# Substitutions in an antibody Fv against an HMA domain-containing protein

The target is an HMA domain-containing protein from Alphaproteobacteria.

Target sequence: MEDRGVTTMQFLVPDMTCGSCVKHVREAITALDSSATVEADTVERKISVSTTALQADVEKALADDGYPVTAI

Starting Fv, with each chain numbered sequentially: VH: EVQLVESGGGLVQPGRSLRLSCTASGFTLSEYDMDWVRQAPGKGLEWVAEIFDKLHGGHTEYAESVKGRFTISRDDSKSIVYLQMNSLRTEDTALYYCTRELSGTGGKFTVPNMNVWGKGTTVTVSS VL: DIQMTQSPSSVSASVGDRVTITCRASQSVMKYLNWYQQKPGKAPKLLIYKANILQSGVPSRFSGSGSGTDFTLTISSLQPEDFASYFCQQVHNDRYTFGGGTKVEME

Computed backbone of the complex, before any changes:
């Protein structure tokens, strides 16, 4: 049963301006949840995250790595 | 065994072109971001170019010193990365390394780092 | 581009010495900094990534510290195989600039 605890979240990531920024954002989330998936759009500076981690923990991990976010 | 083998280096006159190849073995090239790094004789390392893995759009980036003159590309079906170098200058003289990052899909999205290096191929630009 | 300044450019040391190499960035790179070792005639080898995480197989005598603009590589007790050049590299932005290098040589 794969759907227990997995949720999809979306964030604006204003500081994700380049390709290496996407790598940093992905690293921060996968360090928190190694099975998470991240889709990134550097033009709109948005990410979509599928994870078992809590939204507040994802937000904190990203902010701690320099990428404060807004849930959408 | 994970290996990168560069080829295509040589002696060329300024203003000419040269194409470097990097043959990858022992891993699935399409899952990794790849770079070129050069080292002029007796000098330090200079990052040259990057290409993202195909699943992440194949984005490319270049050092300012080579932007507009060099093009990085990949043929994942042949496990080869290329560096097309146009309008070569004497300051492009260096040993050119092909490198693999641990930051693509195959690397489980770690921060960018060059954990596999080839032995390099020498480019000499001289009249 | 983010400028990376390493110091010292060279150091003479003996086996058993503690060696400290510094790297300064022209603007914050947060913790997105790597360290490489290069022996003469060989390709560089990754030692440390994300400022302080040792690459697999790297001896524990190597350590990294710092964030923002100031970073340090420390070799706690120099071994004969550690005489080499060391390079920092920032990977914060899209242009992964290296420092100028530090050569560690036998006194």
């Amino acid at each position: 049963m794969e759907d227990r605890g997995v949720t999809t979240m979306q964030f604006l990531v204003p500081d994700m301006t380049c390709g290496s920024c996407v790598k940093h954002v992905r690293e921060a989330i996968t360090a928190l949840d190694s099975s998470a998936t991240v889709e990134a759009d550097t033009v709109e500076r948005k990410i979509s995250v599928s994870t078992t981690a809590l939204q507040a923990d994802v937000e904190k991990a990203l902010a701690d790595d320099g990428y404060p976010v807004t849930a959408i | 065994e994970v290996q990168l083998v560069e080829s295509g280096g040589g002696l060329v006159q300024p203003g000419r072109s040269l194409r470097l190849s990097c043959t990858a073995s022992g891993f699935t090239l399409s899952e990794y971001d790849m770079d070129w790094v050069r080292q002029a004789p007796g000098k330090g390392l200079e990052w040259v170019a990057e290409i993202f893995d195909k699943l992440h759009g194949g984005h490319t980036e270049y050092a300012e010193s080579v932007k507009g003159r060099f093009t990085i590309s990949r043929d994942d079906s042949k496990s080869i990365v290329y560096l097309q170098m146009n309008s070569l200058r004497t300051e492009d003289t260096a040993l050119y390394y092909c490198t693999r990052e641990l930051s693509g899909t195959g690397g489980k999205f770690t921060v960018p780092n060059m954990n596999v290096w080839g032995k390099g191929t020498t480019v000499t630009v001289s009249s | 581009d983010i400028q990376m300044t390493q110091s010292p450019s060279s150091v003479s040391a003996s086996v058993g010495d503690r060696v400290t190499i510094t790297c300064r960035a022209s603007q914050s790179v947060m913790k997105y900094l790597n360290w490489y070792q290069q022996k003469p005639g060989k390709a560089p080898k990754l030692l440390i990534y994300k400022a302080n995480i040792l690459q697999s197989g790297v001896p524990s005598r190597f350590s990294g510290s710092g964030s923002g603009t100031d970073f340090t590589l420390t070799i706690s007790s120099l071994q004969p195989e550690d005489f080499a050049s060391y390079f920092c590299q920032q990977v914060h932005n899209d242009r992964y600039t290296f420092g100028g290098g530090t050569k560690v040589e036998m006194e």

All structures here are predicted, and the binding outcomes are computed from their interfaces rather than measured.

## Light CDR1 and CDR2, and heavy CDR2

Trial 1 combines light Tyr32→Arg with light Asn93→Ser and is predicted to impair binding relative to the starting baseline. Light Tyr32 originally rests against target His24 and hydrogen-bonds to the backbone of target Asp65, while light Asn93 makes a backbone hydrogen bond to target Ser20. The variant has no reliable pose, and the two effects cannot be separated.

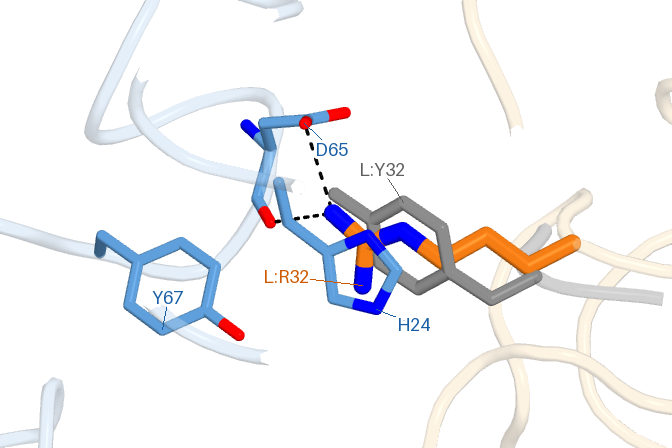
Light Tyr32→Arg, with the old side chain in gray, the new one in orange, and target His24, Asp65 and Tyr67 in blue. Here and below, any dashes link polar atoms that lie close in one sampled model; some don't hold up in repeat predictions, and the text doesn't count them.

In trial 2, heavy His56→Ile with light Met30→Thr is predicted to be damaging. Heavy His56 lies against target Arg26 and hydrogen-bonds to it, whereas isoleucine, which has no polar group, only grazes it. The shorter light Thr30 loses methionine's packing on target Asp65. Either loss could be responsible.

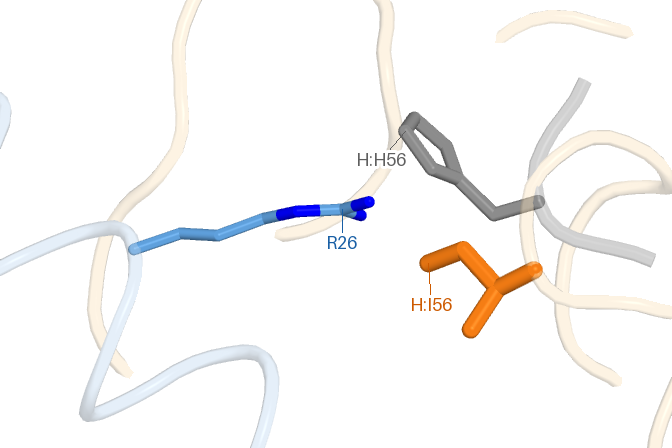
Heavy His56→Ile beside target Arg26.

Light Tyr32→Asn, alone in trial 3, makes the Fv less likely to bind, by the model. Asparagine keeps neither of tyrosine's contacts with target His24 and Asp65. The pose shifts, with heavy His56 and Phe109 losing their packing on target Arg26, and heavy Val111 its packing on target Glu27. The aromatic ring probably helps position the wider interface.

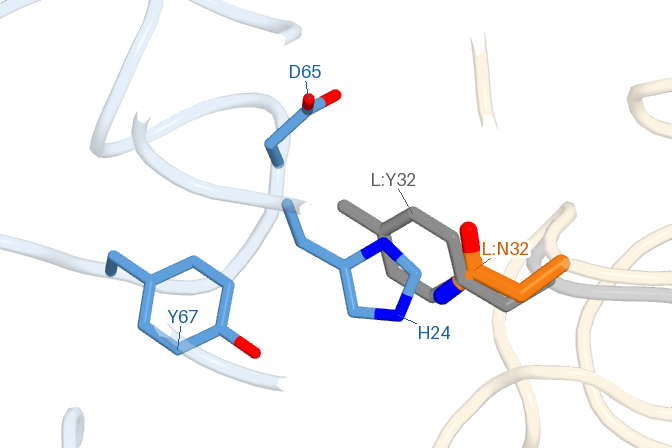
Light Tyr32→Asn with target His24, Asp65 and Tyr67.

Trial 4 introduces light Lys50→Tyr, which is predicted to impair binding severely. The lysine forms salt bridges with target Glu27 and Asp65, and with tyrosine the model finds no dependable arrangement. A neutral ring presumably cannot replace a positive charge beside these acidic residues.

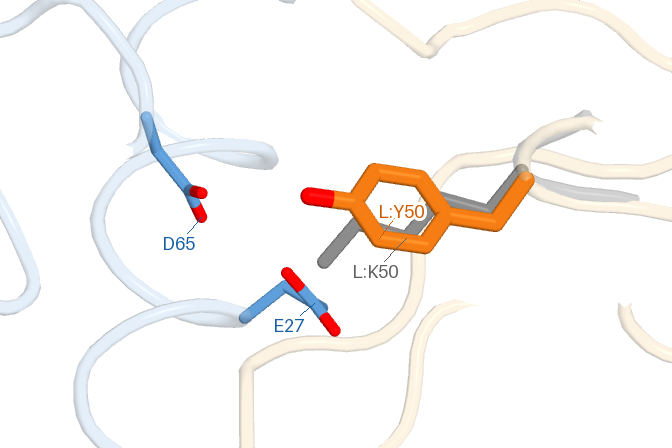
Light Lys50→Tyr, laid onto the earlier design's pose, with target Glu27 and Asp65.

## The CDR3 loops and their CDR1 neighbors

Heavy Phe109→His and light Asp94→Asn, paired in trial 5, are predicted to be highly damaging. In the baseline, heavy Phe109 lies against target Arg26 and Thr30. Light Asp94 touches target Cys18 and hydrogen-bonds to the backbone of target Gly19 and Ser20, at the start of a helix, where a negative charge is generally favorable. Losing that charge may matter, but the variant cannot be placed reliably and neither substitution is isolated.

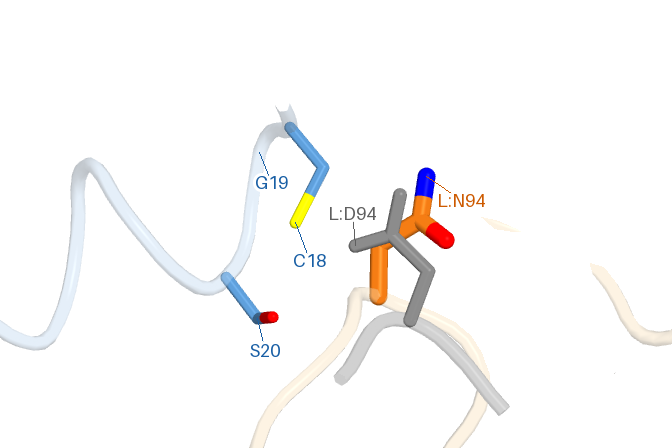
Light Asp94→Asn with target Cys18, Gly19 and Ser20.

In trial 6, heavy Thr110→Lys with heavy Val111→Tyr is predicted to be tolerated, leaving binding about unchanged. Heavy residue 110 goes from grazing target Glu27 to packing on target Lys23, and heavy residue 111 moves from Glu27 to target His24. Heavy Pro112 also gains contact with His24, but target Arg26 loses its hydrogen bond with heavy His56 and its packing with heavy Phe109. Gains and losses appear to cancel, and the pair is not kept.

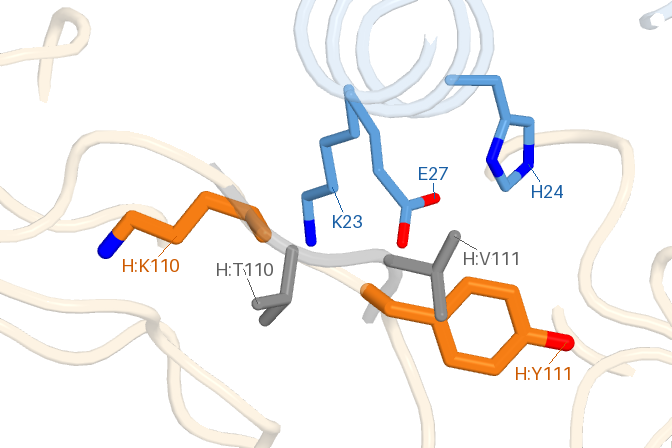
Heavy Val111→Tyr and Thr110→Lys with target Lys23, His24 and Glu27.

Trial 7, with heavy Asp33→Glu and heavy Val111→Gly, yields a design less likely to bind, by the model. Glutamate preserves the salt bridge to target Lys23 and adds a hydrogen bond to target Ser20, while glycine gives up the packing on target Glu27. The pose shifts, and light Tyr32 and Asn93 lose hydrogen bonds to the target. Either the longer acid or the more flexible loop could drive the movement.

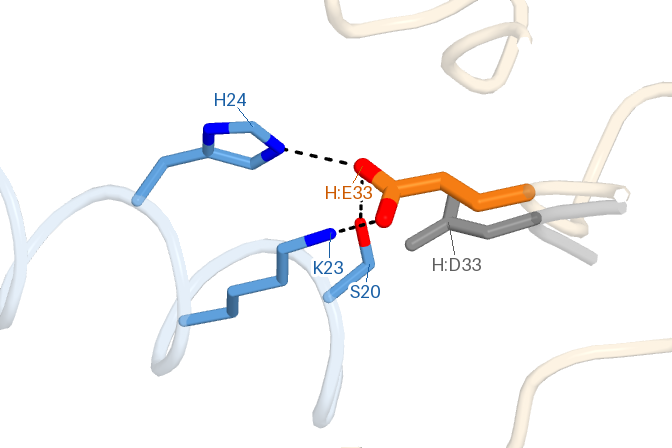
Heavy Asp33→Glu with target Ser20, Lys23 and His24, the old binder laid onto the new pose.

Light Met30→Gly is predicted to impair binding sharply in trial 8. Methionine rests on target Asp65, and without its side chain no convincing pose emerges. Together with the threonine in trial 2, this suggests that the position needs a long side chain, although glycine may also loosen the loop. The starting design remains the baseline.

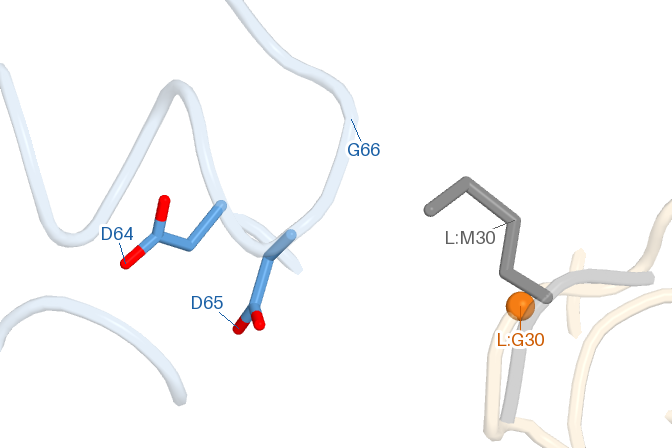
Light Met30→Gly, laid onto the earlier design's pose, with target Asp64, Asp65 and Gly66.

## Around target Ser20, Lys23 and His24

Trial 9 introduces heavy Glu50→Leu, which is predicted to improve binding. The glutamate forms a salt bridge with target Lys23, whereas leucine makes no lasting target contact. Elsewhere, light Tyr32 gains packing on target Tyr67. Heavy Asp33 and Glu101 already pair with that lysine, so another acid may cost more to remove from water than it returns. The substitution enters the baseline.

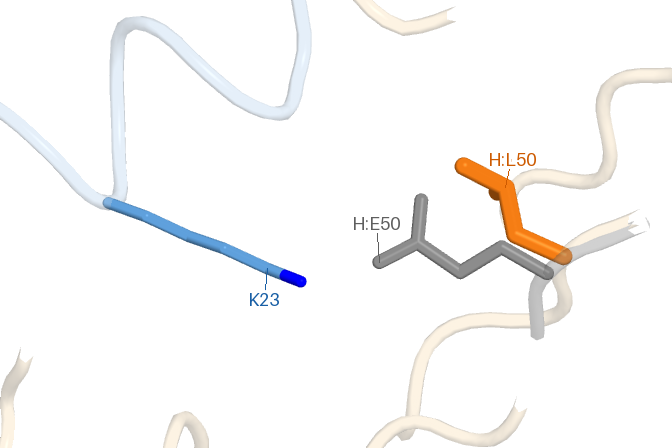
Heavy Glu50→Leu beside target Lys23.

In trial 10, light Lys50→His with light Asn93→Gln leaves the Fv much less likely to bind, by the model. Light Asn93 only brushes target Cys18 and Ser20 in this baseline, while light Lys50 bridges target Glu27 and Asp65. The variant has no trustworthy pose. Histidine is mostly neutral, so lost charge would fit with trial 4, though the glutamine may contribute.

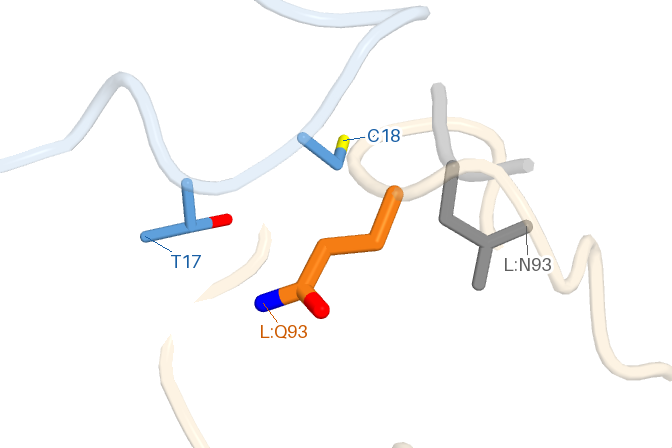
Light Asn93→Gln with target Thr17 and Cys18.

Heavy Met34→Ile and light His92→Ala, combined in trial 11, are predicted to be advantageous, and both are carried forward. Heavy residue 34 has no stable target contact before or after. Light residue 92 skims target Cys18, Cys21 and His24 in both forms, losing only a faint contact with target Ser20. The contacts do not explain the gain.

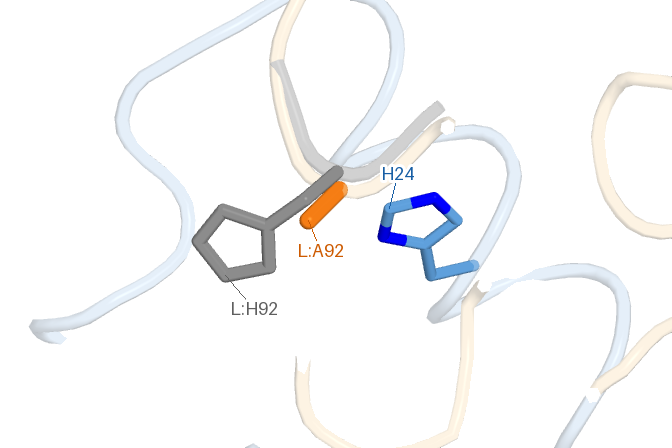
Light His92→Ala beside target His24.

Trial 12 pairs heavy Asp33→Ala with heavy Ser103→Glu, and the design is more likely to bind, by the model. Alanine gives up the salt bridge to target Lys23, and heavy Asp53 forms one instead. Heavy Glu103 has no persistent target contact, where serine grazed that lysine. Heavy Thr105 gains hydrogen bonds to target Glu27, which loses its salt bridge with light Lys50, and heavy Val111 stops packing on target His24. The benefit seems to arise from this rearrangement and cannot be assigned to either substitution. Both join the baseline.

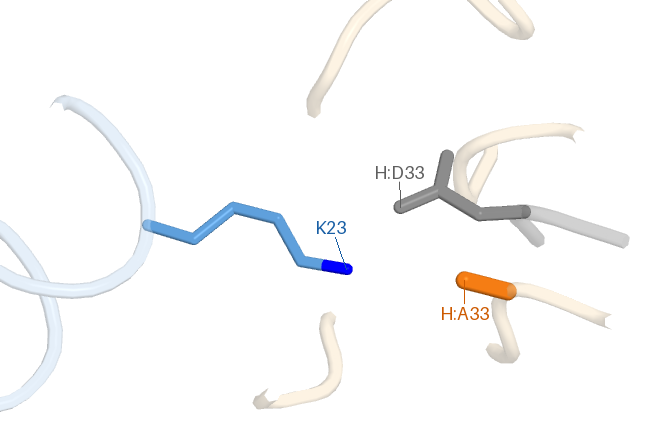
Heavy Asp33→Ala beside target Lys23.

## The loops along the target helix

In trial 13, heavy Thr105→Tyr with light Val91→Tyr is predicted to be strongly damaging. Heavy Thr105 hydrogen-bonds to target Glu27 and Thr30 and fits against Thr30 and Ala31, and its replacement keeps none of this. Light Tyr91 retains the backbone hydrogen bond to target His24 and adds contacts with target Lys23 and Glu27. However, the pose shifts, and heavy Asp53, Leu55 and His56 lose contacts with target Lys23, Arg26 and Val22, respectively. Extra bulk at either site may displace the helix.

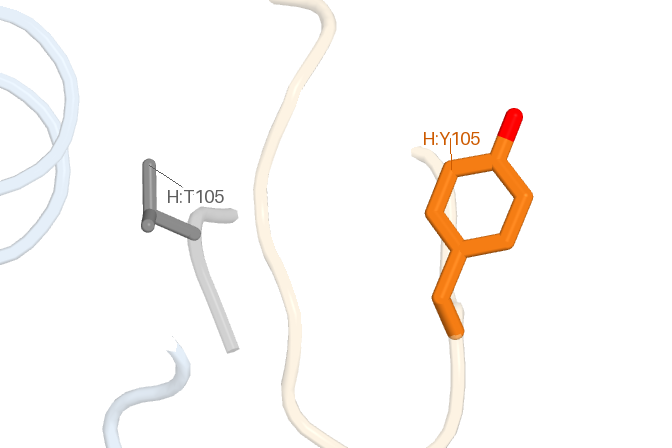
Heavy Thr105→Tyr, the old binder laid onto the new pose, with no target residue close enough to draw.

Heavy Asp53→Asn and heavy Pro112→Thr are predicted to impair binding greatly in trial 14. Asparagine loses the salt bridge to target Lys23, and threonine trades proline's packing on target His24 for a hydrogen bond to that lysine. Heavy Leu55, His56 and Thr105 also lose contacts along the helix. The missing charge, the loss of proline's rigidity, or both may be responsible.

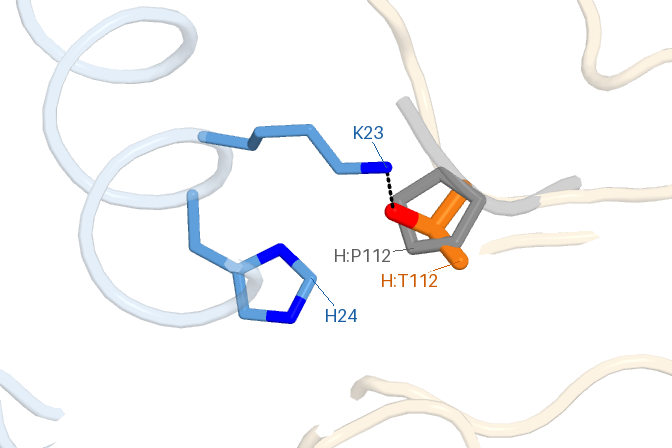
Heavy Pro112→Thr with target Lys23 and His24.

Trial 15 combines light Asp94→His with light Tyr96→Gln, making the Fv far less likely to bind, by the model. Both original residues hydrogen-bond to target Ser20, with the aspartate also engaging the helix backbone and the tyrosine packing on the serine. No reliable pose is found, consistent with this end of the helix serving as an anchor.

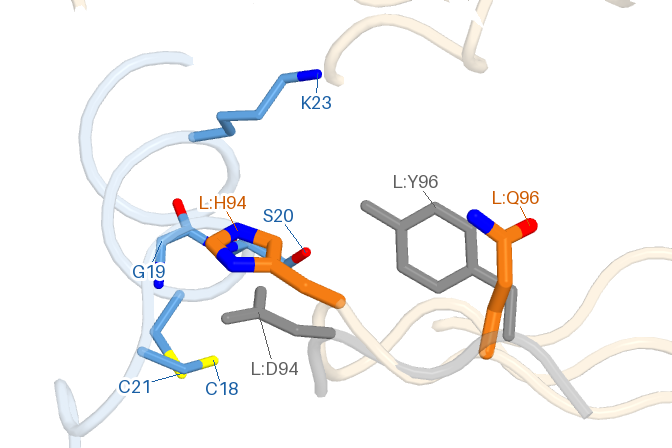
Light Asp94→His and Tyr96→Gln, laid onto the earlier design's pose, with target Cys18, Gly19, Ser20, Cys21 and Lys23.

In trial 16, light Tyr96→Arg is predicted to be damaging. Arginine still hydrogen-bonds to target Ser20, but loses the ring's packing and brings a positive charge near target Lys23. Heavy Glu103 gains a salt bridge to that lysine and light Lys50 regains one to target Glu27, while heavy Thr105 loses its hydrogen bonds to target Glu27 and Thr30. Repulsion and lost contacts apparently outweigh the new ion pairs, and the baseline stands.

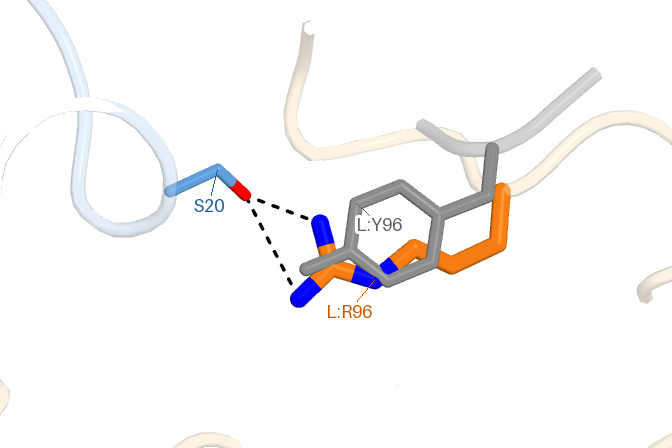
Light Tyr96→Arg beside target Ser20.

## The whole interface

The best design is the baseline from trial 12, carrying heavy Asp33→Ala, Met34→Ile, Glu50→Leu and Ser103→Glu, and light His92→Ala. By the model, it is far more likely to bind than the starting Fv, and its interface is predicted with confidence.

Final sequence: VH: EVQLVESGGGLVQPGRSLRLSCTASGFTLSEYAIDWVRQAPGKGLEWVALIFDKLHGGHTEYAESVKGRFTISRDDSKSIVYLQMNSLRTEDTALYYCTRELEGTGGKFTVPNMNVWGKGTTVTVSS VL: DIQMTQSPSSVSASVGDRVTITCRASQSVMKYLNWYQQKPGKAPKLLIYKANILQSGVPSRFSGSGSGTDFTLTISSLQPEDFASYFCQQVANDRYTFGGGTKVEME

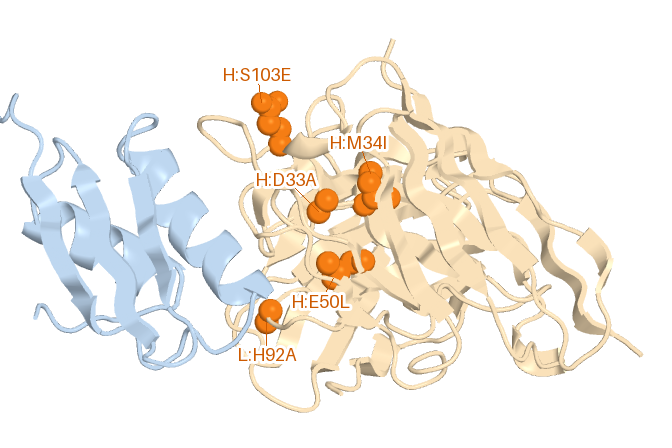
The final complex, with the target in pale blue, the binder in pale orange, and side chains that differ from the start as orange spheres.

The predictions favor a binder that follows the target helix from Gly19 to Ala31 and also covers the patch around target Asp65. At that patch, they favor a long side chain at light Met30, an aromatic ring at light Tyr32 and a positive charge at light Lys50, each supported by a single substitution. At the start of the helix, they favor light Tyr96 against target Ser20, and probably an acid at light Asp94, which is changed only in pairs.

Farther along, the preferred design pairs target Lys23 with acidic heavy Asp53 and Glu101, and packs heavy Leu55, His56 and Phe109 on target Arg26. Small, polar heavy Thr105 meets target Glu27 and Thr30, and heavy Pro112 rests on target His24. These roles are inferred from contacts and paired substitutions.

More acid around target Lys23 is not always favored, since leucine outperforms glutamate at heavy position 50. The predictions argue against a positive charge at light position 96, against trimming the light CDR1 contact residues, and against bulky additions that gain local contacts while shifting the rest of the interface.